User: What surface does this antibody Fv cover on its target, an NADP-dependent malic enzyme-like protein from Gallionella?

Target: MPHNHTAILYDHIRFLNSAMQTFQYQPTEQHRAALTATMKNYREAVSRGLAISRAIPPPLEPADNLSDYYRRELNEAMIQFKALPEDGWEALDRLTTGYIKAVQQGKIRP

Starting design: VH: QVQLVQSGAEVKKPGSSVKVSCKVSGGYVIHLYMNWVRQAPGQGLEWMGRIDFYDGTANYAQKFQGRVTITADESTSTAYMELSSLRSEDTAVYYCARQRHGYYLDIWGQGTMVTVSS VL: DIQMTQSPSSLSASVGDRVTITCQASQDIRYYLNWYQHKPGKAPNLLISDATTLQTGVPSRFSGSGSGTHFTFTISSLQPEDIATYYCQHGGRRLPWTFGQGTKLEIK

Computed backbone of the complex, before any changes:
Amino acid sequence: MPHNHTAILYDHIRFLNSAMQTFQYQPTEQHRAALTATMKNYREAVSRGLAISRAIPPPLEPADNLSDYYRRELNEAMIQFKALPEDGWEALDRLTTGYIKAVQQGKIRP
Amino acid sequence: QVQLVQSGAEVKKPGSSVKVSCKVSGGYVIHLYMNWVRQAPGQGLEWMGRIDFYDGTANYAQKFQGRVTITADESTSTAYMELSSLRSEDTAVYYCARQRHGYYLDIWGQGTMVTVSS
Amino acid sequence: DIQMTQSPSSLSASVGDRVTITCQASQDIRYYLNWYQHKPGKAPNLLISDATTLQTGVPSRFSGSGSGTHFTFTISSLQPEDIATYYCQHGGRRLPWTFGQGTKLEIK
Repeated sequence: MPHNHTAILYDHIRFLNSAMQTFQYQPTEQHRAALTATMKNYREAVSRGLAISRAIPPPLEPADNLSDYYRRELNEAMIQFKALPEDGWEALDRLTTGYIKAVQQGKIRP
Repeated sequence: QVQLVQSGAEVKKPGSSVKVSCKVSGGYVIHLYMNWVRQAPGQGLEWMGRIDFYDGTANYAQKFQGRVTITADESTSTAYMELSSLRSEDTAVYYCARQRHGYYLDIWGQGTMVTVSS
Repeated sequence: DIQMTQSPSSLSASVGDRVTITCQASQDIRYYLNWYQHKPGKAPNLLISDATTLQTGVPSRFSGSGSGTHFTFTISSLQPEDIATYYCQHGGRRLPWTFGQGTKLEIK
């Protein structure tokens, strides 16, 4: 299975969303580290040119809860980062850190 | 349907201050910057500054440094712009404008007319 | 500060015409250039972000191109509802953000 790590942008979004769901359901250090690793893997894939398409879905309804808010913001920030890797990481890092804190503080529940 | 709703028009005397509010309805403000842009009669758009709702950091255009204070209240989803020592040339429509994680202003408030006259 | 210069300051065109507005930055801003439409009595409306990205709900007759210091905004077939003043704006990490002086577009 040589190039399974050459994933399109939408696959990276799906990986992040899955890691968020897992951490939110059970916020262990292992799951936090897996979430962080998902973002670092995406950063690496973009820097190597392996995130190969930009699909921008239509605008969504306003988020119904804080969990949906972070998921939507992170997905859109991933798109921006692919388009502009030099400047887009700060937004991803801020959003990821904010999400982790919100889960750890109990503001986001399963 | 995120909307930015600004406070009403104001008439002020030279030397006084004005404080304009901008409330975000229909969405979260946690990771937003709120920018303030004005337009004097017959003039173009002029960026004044912005505030980060997340950490409270404000940045101002040098022209307004020392006269403008931009603040935010996450609990009420409201940003404020206060301009002091008003002059007649500060007569303008003042807009708030939302910035998410990009470098552009995607949603604008309806504008607040501030008139400075003797 | 980065100066943004638009050309022309005003123009008049007929329905169906192709309209082109240019924007020049005093320094290299890569693609951090946005275009706004401003109609009297309304708030400004973002049309194009980051030189070329058409915002959701904006008609496909609007487009942008360019990078570095020279940018172009095009309306492929002018419609009556496109009467407005158009502004370019430098975005990006460098503050302050600045707008061009505007281009007033009128229909003949």

Model: It covers a mostly helical face. With each chain numbered sequentially, the heavy chain meets target Leu66, Tyr69, Tyr70 and Leu95, plus charged Glu73, Glu76 and Arg94. The light chain meets an acidic loop around Asp87. All structures and outcomes here are model predictions, untested by experiment.

Each design mutates the template, meaning the best design so far. Contact partners are always target residues.

User: With heavy-chain His101→Asp and Tyr103→Phe in CDR-H3, would the complex be more or less stable?

Model: Much less stable, by prediction, with no reliable binding pose. In the template, His101 lies against Glu76, Ala77 and Ala91 and hydrogen-bonds to Gln80, while Tyr103 contacts Asp87. Aspartate may be repelled by this acidic neighborhood.

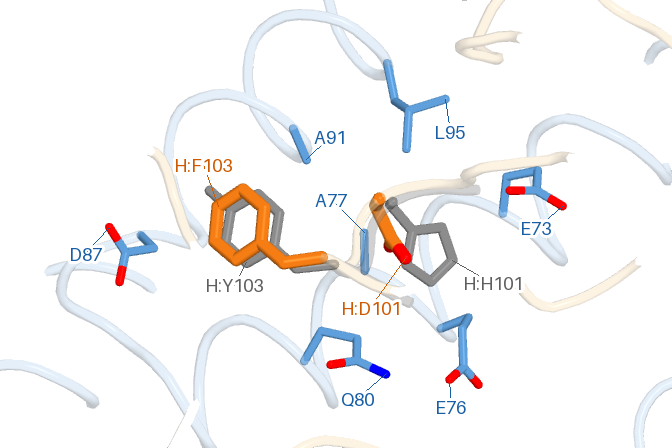
Heavy-chain His101→Asp and Tyr103→Phe near target Glu76, Gln80 and Asp87, with old side chains gray, new ones orange and target residues blue. Dashes in these pictures mark polar contacts in a single prediction; only those that persist from model to model count as bonds in the text.

User: Do heavy-chain Ile30→Met and Asp52→Glu, with light-chain Thr56→Ile, damage the interface?

Model: Yes, binding likely suffers. Met30 in CDR-H1 extends its contact from Tyr69 to Leu66 and Tyr70, Glu52 keeps the Arg94 salt bridge, and Ile56 grazes Leu60. However, heavy-chain Tyr33 loses its hydrogen bond to Arg94, perhaps because the longer glutamate shifts that arginine.

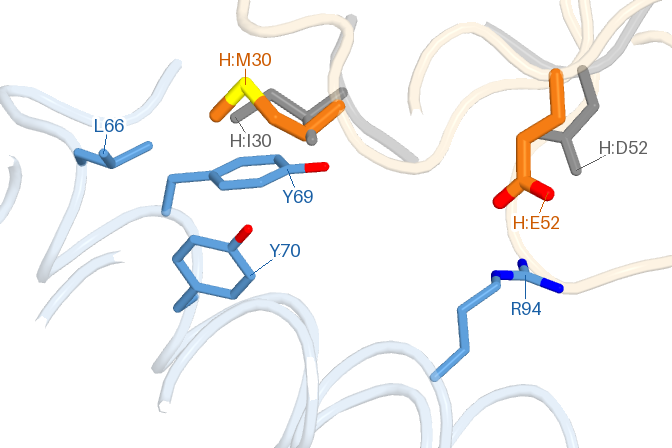
Heavy-chain Ile30→Met and Asp52→Glu beside target Leu66, Tyr69, Tyr70 and Arg94.

User: What affinity change is expected for heavy-chain Tyr33→Ile and Arg100→Trp?

Model: A large predicted decrease, with no credible pose. Isoleucine cannot make Tyr33's hydrogen bond to Arg94, and tryptophan cannot replace the salt bridges from Arg100, in CDR-H3, to Glu73 and Glu76. Either loss could matter.

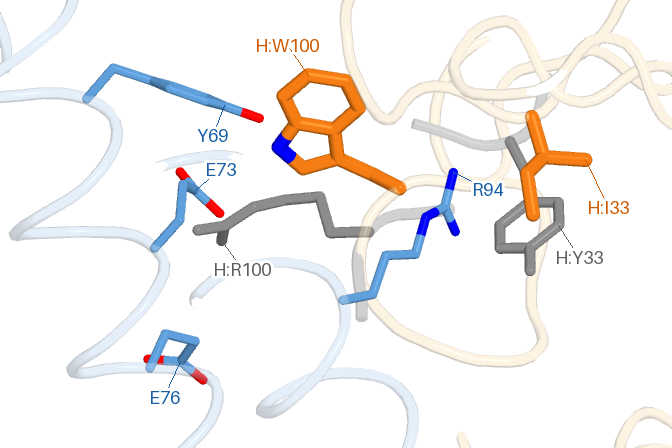
Heavy-chain Arg100→Trp and Tyr33→Ile with target Glu73, Glu76 and Arg94.

User: Following heavy-chain Tyr28→Thr, His31→Met and His101→Lys, how does the binder compare with the template?

Model: It is predicted to bind far worse, and its placement is uncertain. Three contact points change together: Tyr28 in CDR-H1 covers Ala63, Asn65, Leu66 and Tyr69; His31 sits against Tyr69, Tyr70 and Leu95; and His101 bonds to Gln80. No single mutation can be blamed.

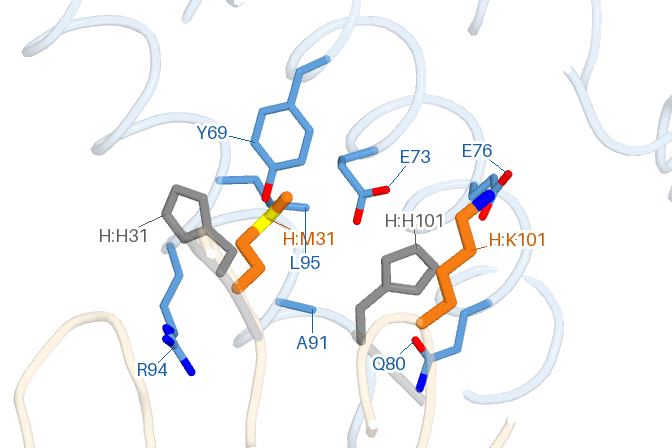
Heavy-chain His31→Met and His101→Lys, overlaid on the template's pose, near target Tyr69, Glu76 and Leu95.

User: Would heavy-chain Tyr28→Asn and Arg100→Met, with light-chain Tyr32→Asp, be a step backward?

Model: Yes, predicted binding worsens sharply, leaving no dependable pose. The design gives up Tyr28's broad ring and Arg100's charge. It also puts an acid where CDR-L1 Tyr32 hydrogen-bonds to Asp87, which could add repulsion.

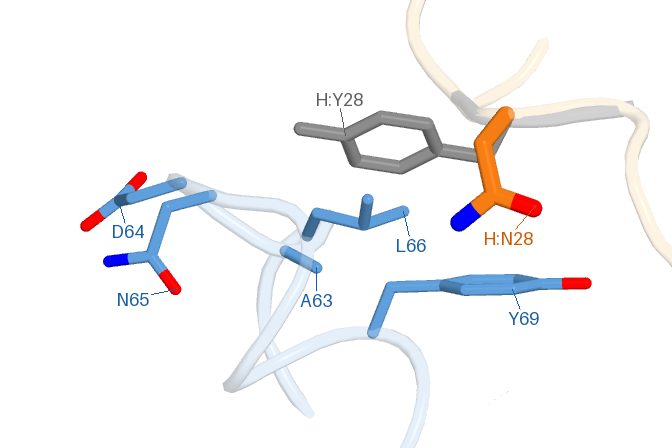
Heavy-chain Tyr28→Asn, overlaid on the template's pose, beside target Asn65, Leu66 and Tyr69.

User: Would heavy-chain His31→Tyr and Tyr54→Glu, with light-chain Arg30→Ser, make the complex more or less stable?

Model: Far less stable in the model, which cannot place the binder confidently. Serine cannot form Arg30's salt bridges to Glu86 and Asp87, and tyrosine may crowd His31's site beside Tyr69 and Leu95. Tyr54, in CDR-H2, only brushes Arg94, Gly98 and Lys101 in the template.

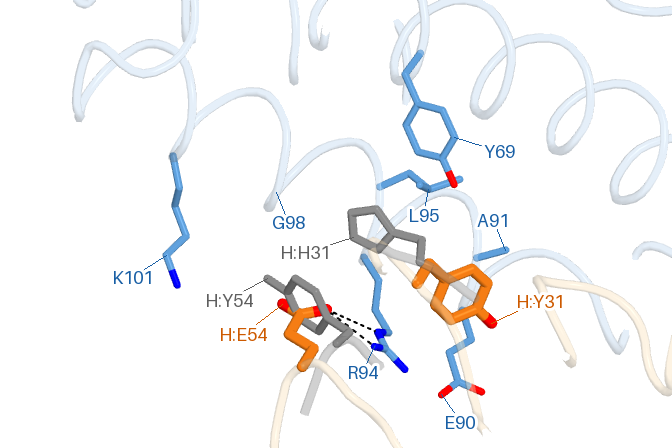
Heavy-chain His31→Tyr and Tyr54→Glu near target Tyr69, Arg94, Leu95 and Lys101.

User: Can you tell whether heavy-chain His31→Met and Gly102→Asp damage the interface?

Model: They likely benefit binding, and this becomes the template. Met31 gives up the hydrogen bond to Tyr70 but stays against Tyr69, Tyr70 and Leu95, adding contact and a backbone hydrogen bond with Arg94. A flexible, nonpolar chain plausibly suits this hydrophobic patch. Heavy-chain Tyr54 also gains contact with Gly98, and His101 with Glu73. Asp102 sits near like-charged Glu76, so its contacts do not explain the gain.

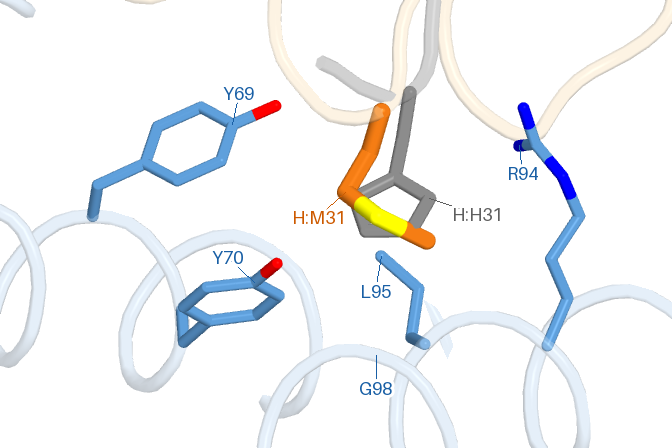
Heavy-chain His31→Met among target Tyr69, Tyr70, Arg94 and Leu95.

User: How should affinity change with heavy-chain His101→Phe and Tyr103→Phe, plus light-chain Arg93→Lys?

Model: An increase is predicted, and all three carry forward. Phe101 loses histidine's hydrogen bond to Glu73, keeps its contacts with Glu73, Glu76, Ala77 and Leu95, and reaches Phe81. Phe103 also meets Phe81, where tyrosine only skimmed Asp87. Burying nonpolar surface between the helices may explain the gain. Lys93, in CDR-L3, keeps the salt bridge to Glu90 but loses the one to Asp87.

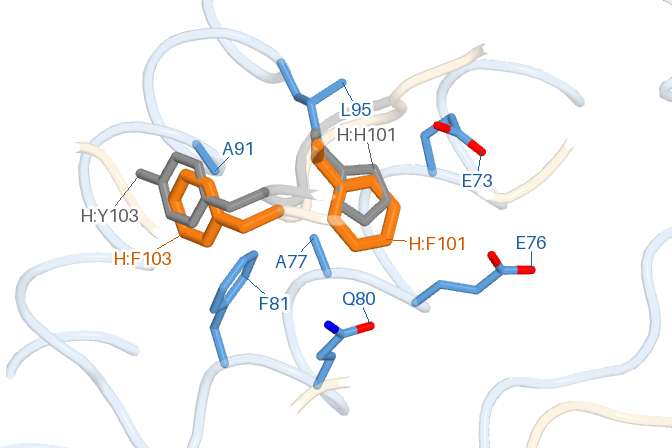
Heavy-chain His101→Phe and Tyr103→Phe near target Ala77, Phe81 and Leu95.

User: After heavy-chain Gly26→Val and Arg100→Gln, how does binding compare with the template?

Model: It is predicted to be far worse, without a convincing pose. Glutamine is polar but lacks the charge that pairs with Glu73 and Glu76. Gly26 hardly contacts Pro62, though valine there could also strain CDR-H1.

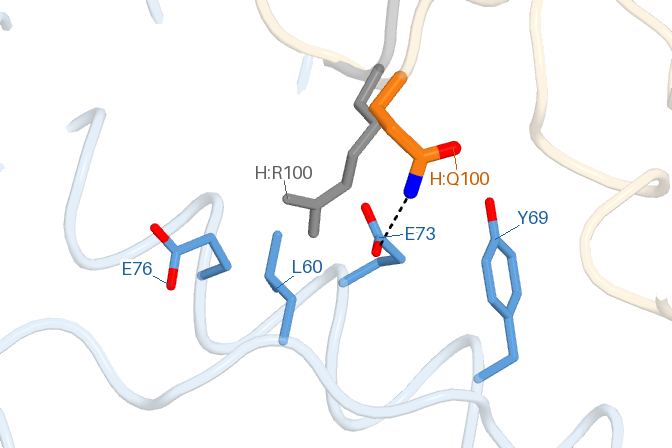
Heavy-chain Arg100→Gln facing target Glu73 and Glu76.

User: Would heavy-chain Met31→His, Phe101→His and Phe103→Tyr be a step backward?

Model: Yes, modelled binding worsens. The histidines recover hydrogen bonds to Tyr70 and Glu73, but position 31 loses Arg94, positions 101 and 103 lose Phe81, and heavy-chain Tyr54 leaves Gly98. Taken together, the nonpolar side chains seem worth more than those polar bonds.

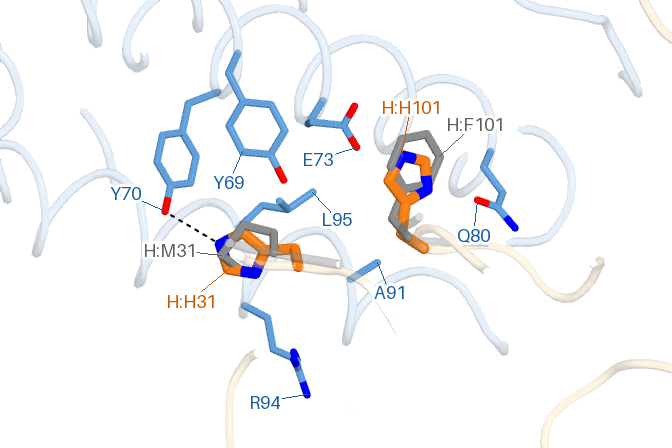
Heavy-chain Phe101→His and Met31→His near target Tyr70, Glu73, Arg94 and Leu95.

User: Is the complex more or less stable with heavy-chain Met31→Val, Arg100→Tyr and Phe101→Trp?

Model: Much less stable, the prediction says, and no trustworthy pose emerges. Arg100's salt bridges go again. Valine may also be too short to span Met31's patch, and tryptophan too bulky beside Ala77 and Leu95.

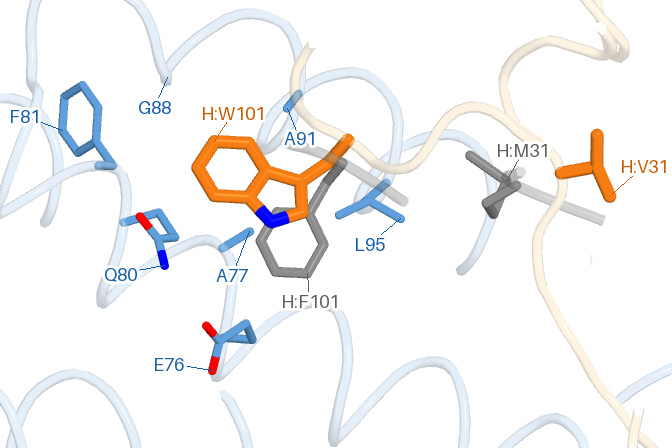
Heavy-chain Phe101→Trp and Met31→Val with target Ala77, Phe81 and Leu95.

User: Do heavy-chain Met31→His and Phe101→Tyr, with light-chain Lys93→Tyr, harm the interface?

Model: Yes, binding likely suffers badly, although a pose remains. Tyr101 hydrogen-bonds to Glu76 and the Ala77 backbone but loses Phe81 and Leu95, suggesting its hydroxyl draws the ring away from the hydrophobic site. Tyr93 trades the Glu90 salt bridge for a hydrogen bond to the Asp87 backbone, and His31 again lacks the Arg94 contact.

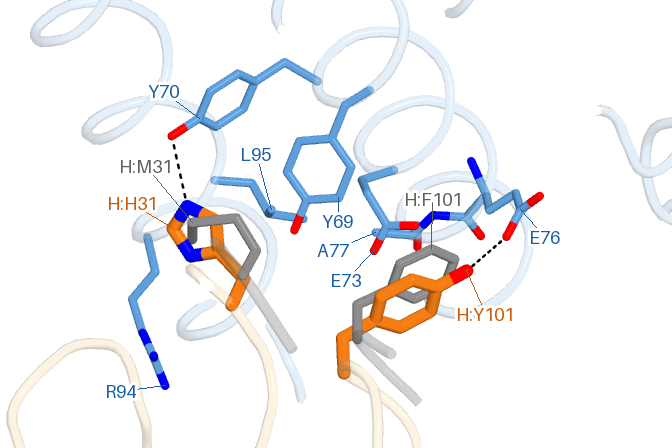
Heavy-chain Phe101→Tyr and Met31→His near target Tyr70, Glu76, Ala77 and Leu95.

User: What affinity change is expected from heavy-chain Tyr28→Arg, Ile30→Phe and Tyr54→Trp?

Model: A steep decrease is computed, with the pose unresolved. Arginine may be a poor substitute for the ring against Leu66 and Tyr69. The larger aromatics could also crowd Ile30's place by Tyr69 and Tyr70, and Tyr54's by Arg94 and Gly98.

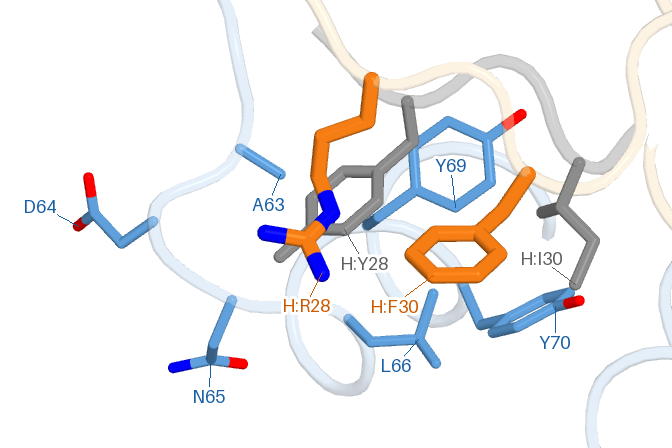
Heavy-chain Tyr28→Arg and Ile30→Phe beside target Leu66, Tyr69 and Tyr70.

User: Following light-chain Tyr31→Arg, Tyr32→His and Thr53→Ser, how does the binder compare?

Model: It is predicted to bind better and becomes the template. Arg31 keeps the Leu84 contact and adds a hydrogen bond to the Ala83 backbone. His32 preserves the Asp87 hydrogen bond and also reaches Leu84. Light-chain Asp50 gains contact with Leu84, and heavy-chain Phe103 with Asp87, suggesting a closer fit around this loop. Ser53 makes no lasting contact.

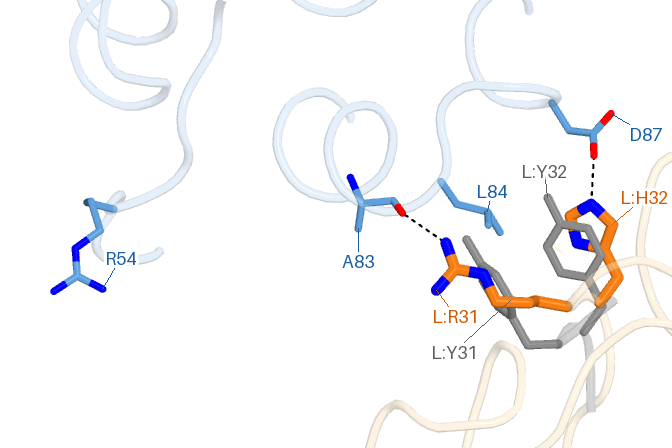
Light-chain Tyr32→His and Tyr31→Arg with target Ala83, Leu84 and Asp87.

User: Would heavy-chain Met31→His, with light-chain His32→Tyr and Gly91→Ala, set the binder back?

Model: Yes, predicted binding weakens. Tyr32 makes the same contacts as histidine, and position 91 stays clear of the target. The visible losses are in the heavy chain: His31 regains its Tyr70 bond but loses Arg94 and Gly98, and Tyr54 loses Gly98. That points toward methionine mattering, without isolating it.

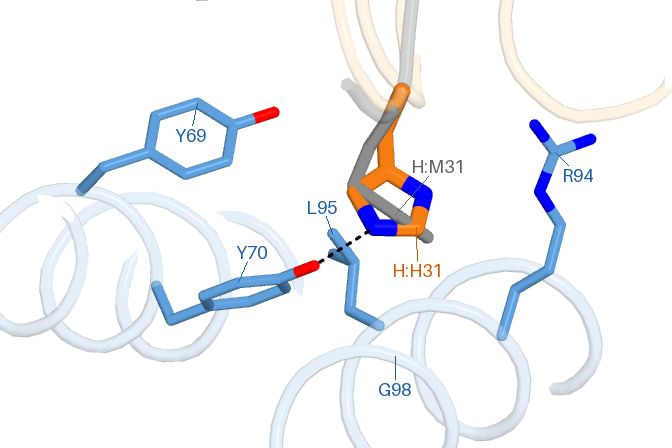
Heavy-chain Met31→His among target Tyr70, Arg94, Leu95 and Gly98.

User: With heavy-chain Tyr28→Leu and Tyr33→Asp, is the complex more or less stable?

Model: Far less stable by prediction, with no settled pose. Leucine is hydrophobic but lacks the ring and hydroxyl of Tyr28, which hydrogen-bonds to the Leu66 backbone. Aspartate might attract Arg94, yet it removes the ring resting against that residue.

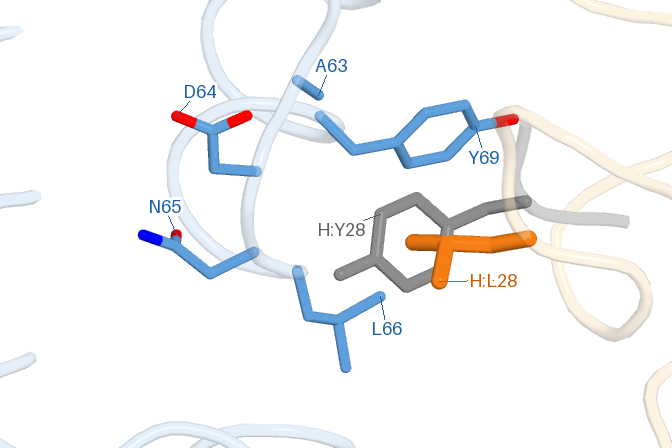
Heavy-chain Tyr28→Leu beside target Asn65, Leu66 and Tyr69.

User: Do heavy-chain Tyr28→Trp, Ile30→Leu and Arg100→Leu damage the interface?

Model: Yes, binding likely suffers severely, and the pose is doubtful. Leu100 cannot pair with Glu73 and Glu76, while the other mutations reshape the contact with Leu66 and Tyr69. Whether tryptophan alone would fit remains open.

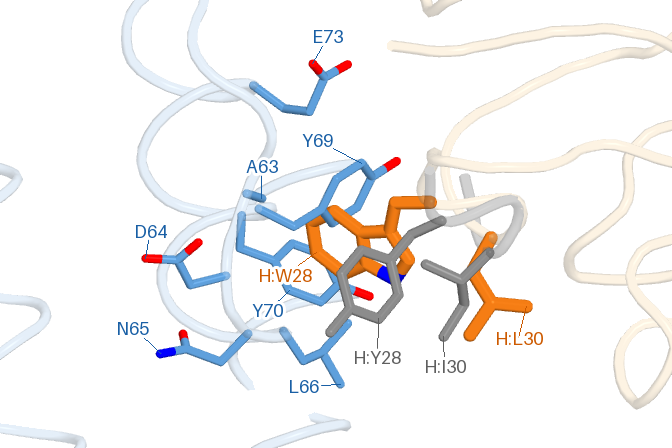
Heavy-chain Tyr28→Trp and Ile30→Leu, overlaid on the template's pose, near target Leu66, Tyr69 and Tyr70.

User: Which design is best overall?

Model: The one combining heavy-chain His31→Met, His101→Phe, Gly102→Asp and Tyr103→Phe with light-chain Tyr31→Arg, Tyr32→His, Thr53→Ser and Arg93→Lys. It is predicted to bind far better than the starting design, with a confidently modelled interface.

Its sequence: VH: QVQLVQSGAEVKKPGSSVKVSCKVSGGYVIMLYMNWVRQAPGQGLEWMGRIDFYDGTANYAQKFQGRVTITADESTSTAYMELSSLRSEDTAVYYCARQRFDFYLDIWGQGTMVTVSS VL: DIQMTQSPSSLSASVGDRVTITCQASQDIRRHLNWYQHKPGKAPNLLISDATSLQTGVPSRFSGSGSGTHFTFTISSLQPEDIATYYCQHGGKRLPWTFGQGTKLEIK

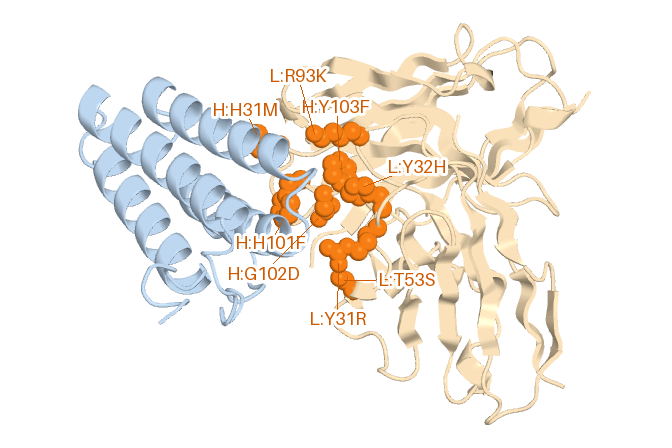
The whole final complex, with the target pale blue, the binder pale orange and side chains that differ from the start as orange spheres.

User: What does this target want from a binder?

Model: The predictions favor nonpolar side chains against the helices, supported by complementary charges. In the heavy chain, that means flexible Met31 across target Tyr69, Tyr70, Arg94 and Leu95, and Phe101 against Ala77 and Leu95, with Phe103 nearby. Arg100 pairs with Glu73 and Glu76, and Tyr28 covers Leu66 and Tyr69. Tyr33, Asp52 and Tyr54 surround Arg94.

In the light chain, they favor positive Arg30 and Lys93 facing Asp87 and Glu90, and hydrogen-bond donors at 31 and 32 that also lie against Leu84.

They argue against replacing heavy-chain Arg100, Tyr28 or Tyr33, since every design that does so loses a reliable pose, and against swapping Met31 or Phe101 for polar residues just to add hydrogen bonds. Because mutations always come in groups, each single-position preference remains an inference.